Changing a minibinder against an MPN domain-containing protein

The target is an MPN domain-containing protein from Candidatus Roizmanbacteria.

Target sequence: MSIKNLPAFKRPREKIIEQGPHALNDTELLMILLRSGTSGHDVTHLAKSILPSGNISDIHHYSYKELLAKKGLGASGCATILAAREITMRLRMTSQQPSIENVDDLVQIVSHIRNKKKEYFIGIYLNARRQLIQTVTISIGSLNASIVHPREVFEPAIRLGAVNLALAHNHPSGDPQPSHPDILLTQRIARAGDVLGIALIDHIIVCERNYISLQEQNLFKI

Starting binder sequence: MRYKDNTPEGRKEVKRLKKKLDKLMAQNSPKKEIFQVLFALGDYLSDEKWMKPLQRVEKNLKRR

In silico complex, binder last:
């Protein structure tokens, strides 16, 4: 394959128009924003220098001075990046996620697994205000909670900066009663959370039309 | 790819990490350093076996 015949649809601007924004990686999105940053430098190389991990999160902590120090990035490019970061922050505030206040809030977050025919084990990662950061699918198809290692639960919590955690899984049988291994796992996760400073606030078991909260049944201590 | 402690290489690494954990606790090292070693142990130990070093860390932190 020859790179000198790259078609127009591989260019970020054409790609976003023809295929939609989800078709682009973070570097490509940044290249669109920097469209006037080619004063003697390849915008591809500039975008990669701004995103060394290839992830847009790299811009989270840049100061104006740090951005300006990057070769090929003038004051206009720095302002563009800072403005994009601020717009993203304001959009997150406008679509503010409510705090998790009760079990029904957790059930709603995992409503999509209630009718699954395989067992899905979900980590629900929350900030200090108990607002949702992200869910992570810990396992699929494993019907025994005893094979979920506490490391698999807490590694994402550390990466995401979570300080509160909830667990959820479904029972395809329609019976939400926890197994003994479910209870033992929950107690182990709670103890590990106390040590790690990441509180387990609940573990819920959902079925299509009902659910159980292990916290409400006093099956582990907060 | 990480192996459980059912291989000679895995058992050797677990011994090394447990010794490192004990040293960090004896020195009252920062929690961050202790947790890094504890999580590294989690790559090798089953959840049941991992709870033992977690309990040791808990006791050490409570004494501070």
């Amino acid at each position: 394959m020859s790179i000198k015949n790259l078609p127009a649809f591989k260019r970020p601007r054409e790609k976003i128009i023809e295929q939609g924004p989800h078709a682009l990686n973070d570097t490509e999105l940044l290249m669109i924003l920097l469209r006037s940053g080619t004063s003697g430098h390849d915008v591809t190389h500039l975008a990669k220098s701004i995103l060394p991990s290839g992830n847009i999160s790299d811009i989270h902590h840049y100061s104006y001075k740090e951005l300006l120090a990057k070769k090929g990035l003038g004051a206009s490019g720095c302002a563009t990046i800072l403005a994009a970061r601020e717009i993203t922050m304001r959009l997150r505030m406008t679509s503010q996620q409510p705090s998790i206040e009760n079990v029904d809030d957790l059930v709603q977050i995992v409503s999509h697994i209630r009718n699954k025919k395989k067992e899905y084990f979900i980590g629900i990662y929350l900030n200090a205000r108990r607002q949702l950061i992200q869910t992570v699918t810990i396992s699929i198809g494993s019907l025994n909670a005893s094979i979920v290692h506490p490391r698999e639960v807490f590694e994402p919590a550390i990466r995401l900066g979570a300080v509160n955690l909830a667990l959820a899984h479904n029972h395809p049988s329609g019976d939400p009663q926890p197994s003994h291994p479910d209870i033992l796992l929950t107690q182990r996760i709670a103890r590990a959370g106390d040590v790690l400073g990441i509180a387990l606030i609940d573990h819920i078991i959902v079925c299509e039309r009902n659910y159980i909260s292990l916290q409400e049944q006093n099956l582990f201590k907060i | 790819m990480r192996y459980k402690d059912n291989t000679p290489e895995g058992r050797k690494e677990v011994k090394r990490l447990k010794k490192k954990l004990d040293k960090l606790m004896a020195q009252n090292s920062p929690k961050k350093e202790i947790f890094q070693v504890l999580f590294a142990l989690g790559d090798y130990l089953s959840d049941e076996k991992w709870m033992k070093p977690l309990q040791r860390v808990e006791k050490n932190l409570k004494r501070r």

All structures and binding effects described here come from computer prediction, not from experiments.

The first mutant changes the binder's leucine 45 to serine, tryptophan 50 to isoleucine and methionine 51 to isoleucine, and is predicted to bind more weakly. Neither it nor the starting design can be placed reliably on the target, so contacts cannot explain the result. The starting design remains the reference, the best design so far, on which each mutant is built.

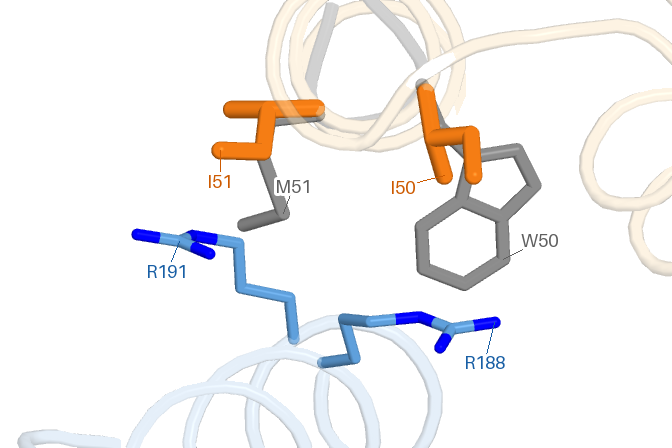
Isoleucines 50 and 51 near target Arg188 and Arg191, with the old binder overlaid on the new pose, old side chains gray, new ones orange and target residues blue. These views use one predicted model apiece and draw its polar contacts as dashes; a bond that most other predictions lack is treated as absent in the text.

Changing tryptophan 50 to histidine alone lowers predicted affinity. The ring in the binder's third helix becomes smaller and more polar, but both poses are again too uncertain to interpret. Trp50 stays.

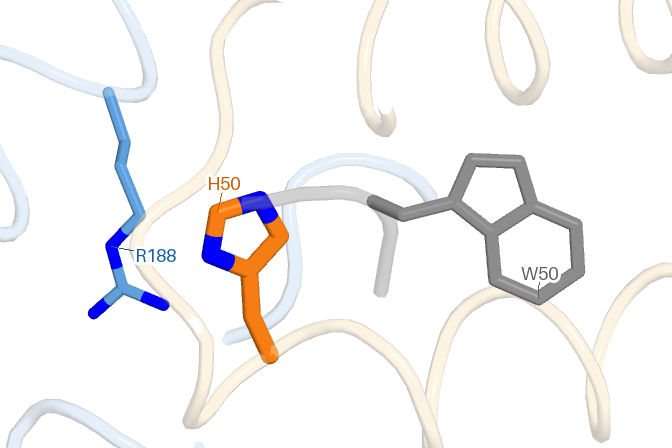
Tryptophan 50 to histidine near target Arg188, with the old binder overlaid on the new pose.

With glutamine 55 changed to aspartate, computed binding goes up. The binder now has a well-defined pose, in which Asp55 of the third helix forms a salt bridge with target Arg191. A charge pair that neutral glutamine cannot make plausibly helps anchor the helix. This mutant becomes the reference.

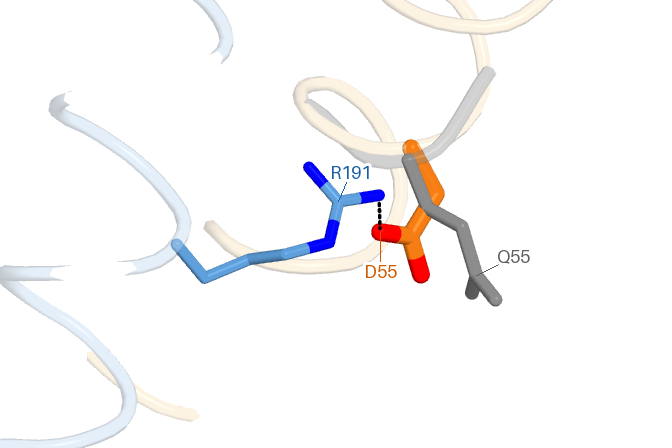
Glutamine 55 to aspartate, with target Arg191.

Glutamate 58 to valine is disfavored by the calculation. Glu58, a turn along the helix from Asp55, also pairs with target Arg191 and rests against Val195. Valine might suit that hydrophobic neighbor, but it has no charge to offer the arginine, and the pose becomes uncertain. The change is dropped.

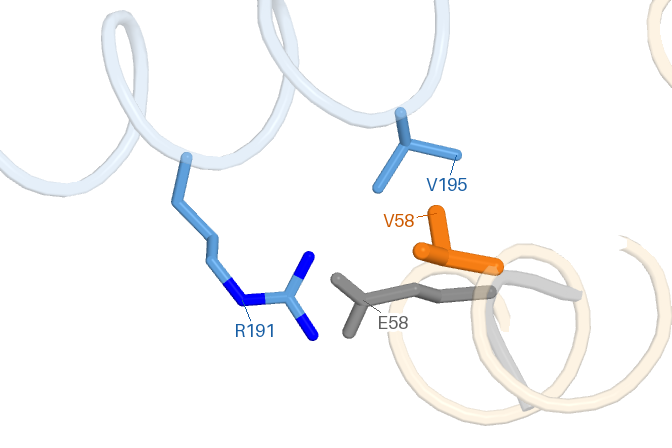
Glutamate 58 to valine, overlaid on the earlier pose, with target Arg191 and Val195.

When aspartate 47 becomes alanine, predicted affinity rises sharply. Early in the third helix, Asp47 lay against target His149 and Pro150 and formed a salt bridge with Arg188, whereas alanine simply sits against His149. A carboxylate in this close-fitting spot may cost more in lost hydration than its salt bridge repays. Ala47 joins the reference.

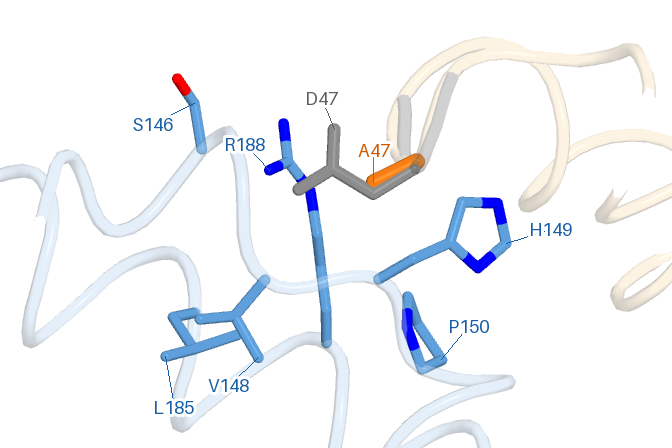
Aspartate 47 to alanine, with target residues including His149, Pro150 and Arg188.

The mutant combining lysine 32 to proline, aspartate 43 to lysine and glutamate 58 to aspartate is predicted to bind more tightly. Position 32, in the second helix, has no consistent target contact before or after. Lys43 gives up a salt bridge with target Arg151 and lies against it instead. Glu58 had been contacting only Val195 in the reference, while the shorter Asp58 also pairs with Arg191, despite nearing the target's acidic Asp194. The backbone of binder Gly42 gains a hydrogen bond to His149, and binder Lys62 approaches the like-charged Arg191. No single change can be credited, and all three are carried forward.

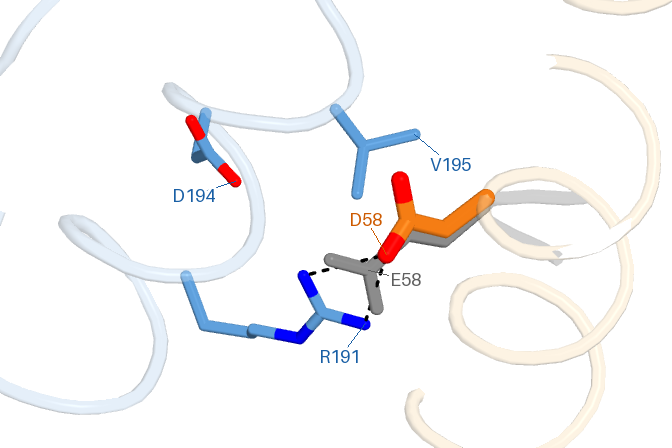
Glutamate 58 to aspartate, with target Arg191, Asp194 and Val195.

Changing lysine 43 to aspartate, aspartate 55 to glutamine and aspartate 58 to glutamate makes computed binding go down. Asp43 recovers its salt bridge with target Arg151, but positions 55 and 58 both lose theirs with Arg191, and the Gly42 hydrogen bond disappears. This suggests that engaging Arg191 matters more than pairing with Arg151, although the changes are not separated. The reference is unchanged.

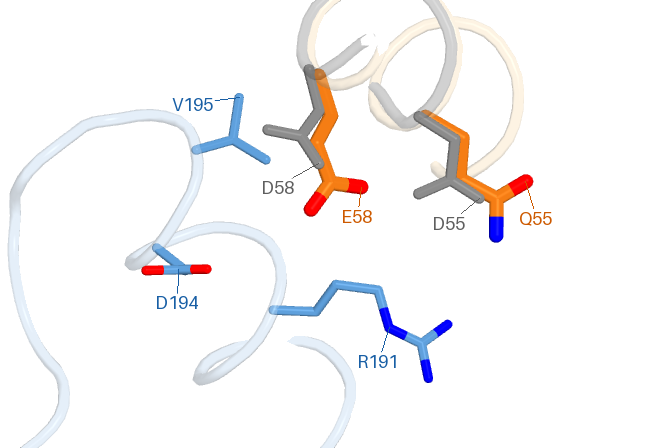
Aspartate 58 to glutamate and aspartate 55 to glutamine, with target Arg191, Asp194 and Val195.

Alanine 47 to leucine, glutamate 48 to glutamine and tryptophan 50 to histidine together are strongly disfavored by the calculation. In the reference, Ala47 meets target His149, Glu48 grazes Arg188, and Trp50 covers His149, Pro150 and Ala192. The mutant has no reliable pose. Crowding by leucine, loss of the acid or loss of the broad tryptophan ring could each contribute, and none of the changes is kept.

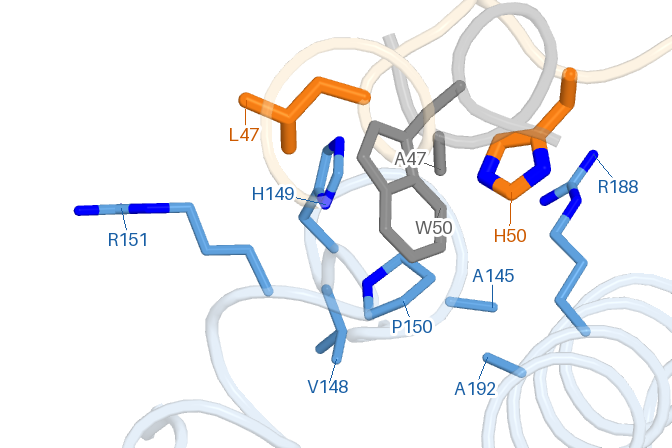
Tryptophan 50 to histidine and alanine 47 to leucine, overlaid on the earlier pose, with target residues including His149, Pro150 and Ala192.

For phenylalanine 39 to proline, predicted affinity falls steeply. From the second helix, Phe39 reaches a hydrophobic patch formed by target Phe154, Ile158 and Leu196. Proline only brushes Arg151 and Ile158, and lacking a backbone NH, it may also distort the helix. The reference keeps Phe39.

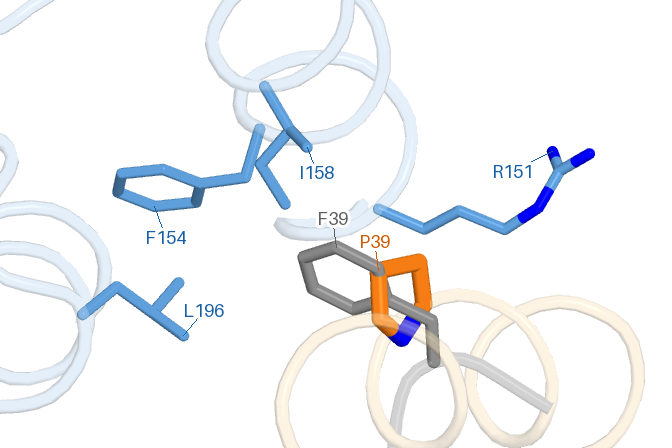
Phenylalanine 39 to proline, with target Arg151, Phe154, Ile158 and Leu196.

With lysine 18 to aspartate, phenylalanine 39 to leucine and glutamate 48 to aspartate, predicted affinity increases. Position 18, in the first helix, makes no lasting target contact in either form. Leu39 remains hydrophobic but touches target Arg151, Phe154, Glu155 and Ile158 only lightly. Asp48 turns a glancing contact with Arg188 into a salt bridge, and binder Lys62 no longer sits close to Arg191. Better charge matching is a plausible cause, though no change is isolated. This mutant is the new reference.

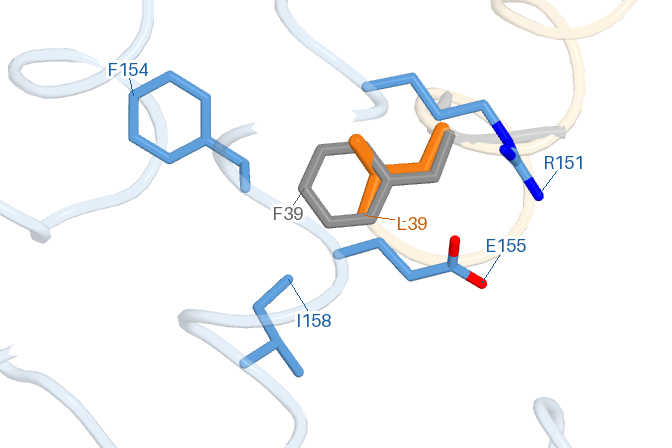
Phenylalanine 39 to leucine, with the old binder overlaid on the new pose and target Arg151, Phe154, Glu155 and Ile158.

Leucine 39 to asparagine is predicted to bind much more weakly. Asparagine is similar in size but polar, and it leans on target Arg151 while losing touch with Phe154, Glu155 and Ile158. Binder Lys62 also returns near Arg191. Taken with the proline result, this suggests that position 39 needs a sizable hydrophobic side chain, even when its contacts look light. Leu39 stays.

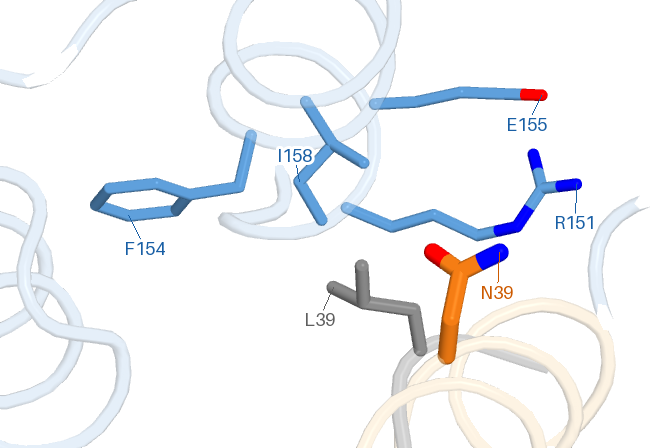
Leucine 39 to asparagine, with target Arg151, Phe154, Glu155 and Ile158.

After phenylalanine 35 to valine, glycine 42 to tyrosine and leucine 45 to alanine, computed binding drops a long way. Val35 still meets target Leu196, as Phe35 did. However, the pose shifts, and Gly42 in the second helix and Leu45 in the following loop trade their backbone hydrogen bonds to His149 for faint contacts with Arg151. Tyrosine may be too bulky where glycine let the backbone approach, but the other changes could share the blame. The mutant is discarded.

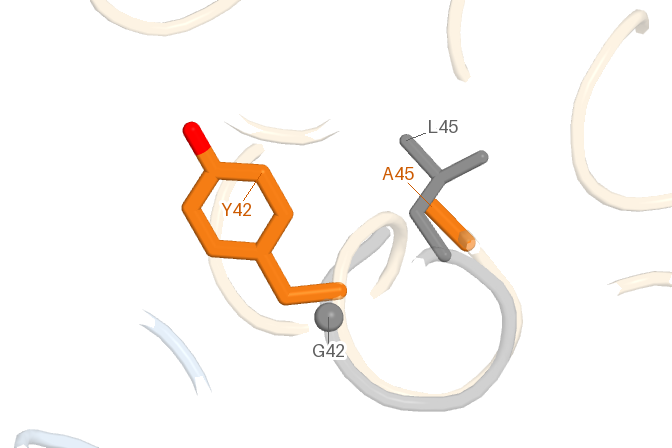
Glycine 42 to tyrosine and leucine 45 to alanine, with the old binder overlaid on the new pose and no target residue near enough to draw.

Serine 46 to threonine leaves predicted affinity about the same. Either loop residue just grazes target His149, so the extra methyl group seems to find little to do. The reference keeps Ser46.

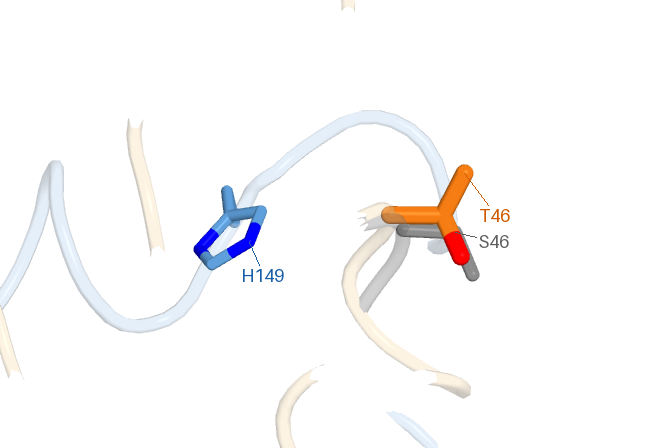
Serine 46 to threonine, with target His149.

Combining glutamine 36 to alanine, leucine 45 to isoleucine and serine 46 to threonine has little effect on computed binding. Ala36 loses glutamine's contact with target Pro52, Thr46 still skims His149, and binder Tyr3 gains a hydrogen bond to the backbone of target Ile147. Ile45 preserves the hydrogen bond to His149, which uses the binder's backbone and so can survive a similar side chain. These changes are not adopted.

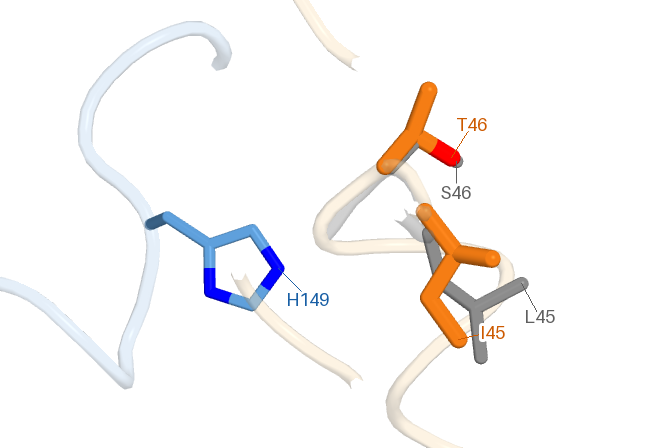
Leucine 45 to isoleucine and serine 46 to threonine, with target His149.

Glutamine 36 to alanine on its own is neither favored nor disfavored by the calculation. The contact between the second helix and target Pro52 at this position vanishes, so it probably contributes little. Gln36 is retained.

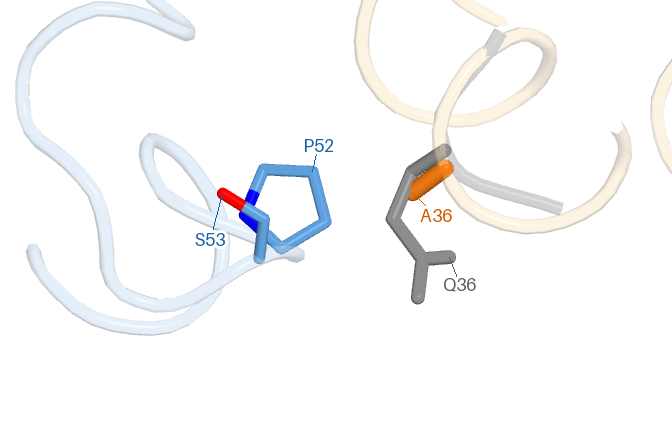
Glutamine 36 to alanine, with target Pro52 and Ser53.

The best design is therefore the reference carrying Asp18, Pro32, Leu39, Lys43, Ala47, Asp48, Asp55 and Asp58. It has a confidently modelled interface and is predicted to bind much more tightly than the starting design.

Final binder sequence: MRYKDNTPEGRKEVKRLDKKLDKLMAQNSPKPEIFQVLLALGKYLSADKWMKPLDRVDKNLKRR

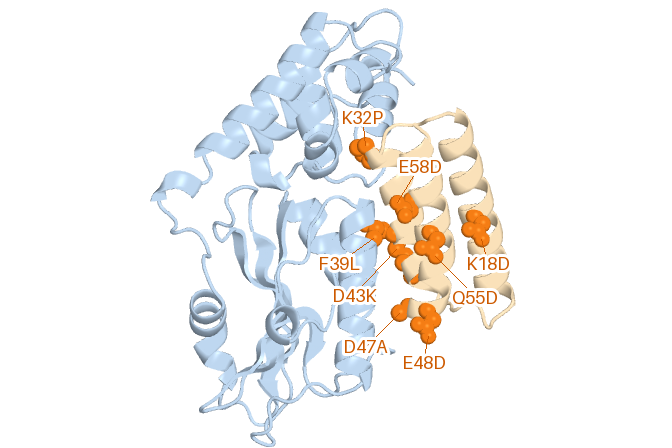
The final complex, with the target pale blue, the binder pale orange and side chains that differ from the start as orange spheres.

The predictions favor a binder whose third helix offers acidic side chains to the target's arginines, with Asp55 and Asp58 facing Arg191 and, less certainly, Asp48 facing Arg188. They favor a small, uncharged residue at binder position 47 beside target His149, and leucine or phenylalanine at 39 toward Phe154 and Ile158. The modelled interface also rests on binder Trp50 over His149, Pro150 and Ala192, on Met51 and Leu54 along Arg191, on Phe35 against Leu196, and on backbone hydrogen bonds from Gly42 and Leu45 to His149. At the edge, binder Pro30 and Pro32 meet target Tyr62 and Glu33 pairs with Lys70, while positions 36 and 46 tolerate the changes tried.

The calculations disfavor proline or asparagine at binder position 39, aspartate at 47, histidine at 50 and loss of the acids facing Arg191. Bulk at 42 or 47 is also suspect, though it was tried only alongside other changes.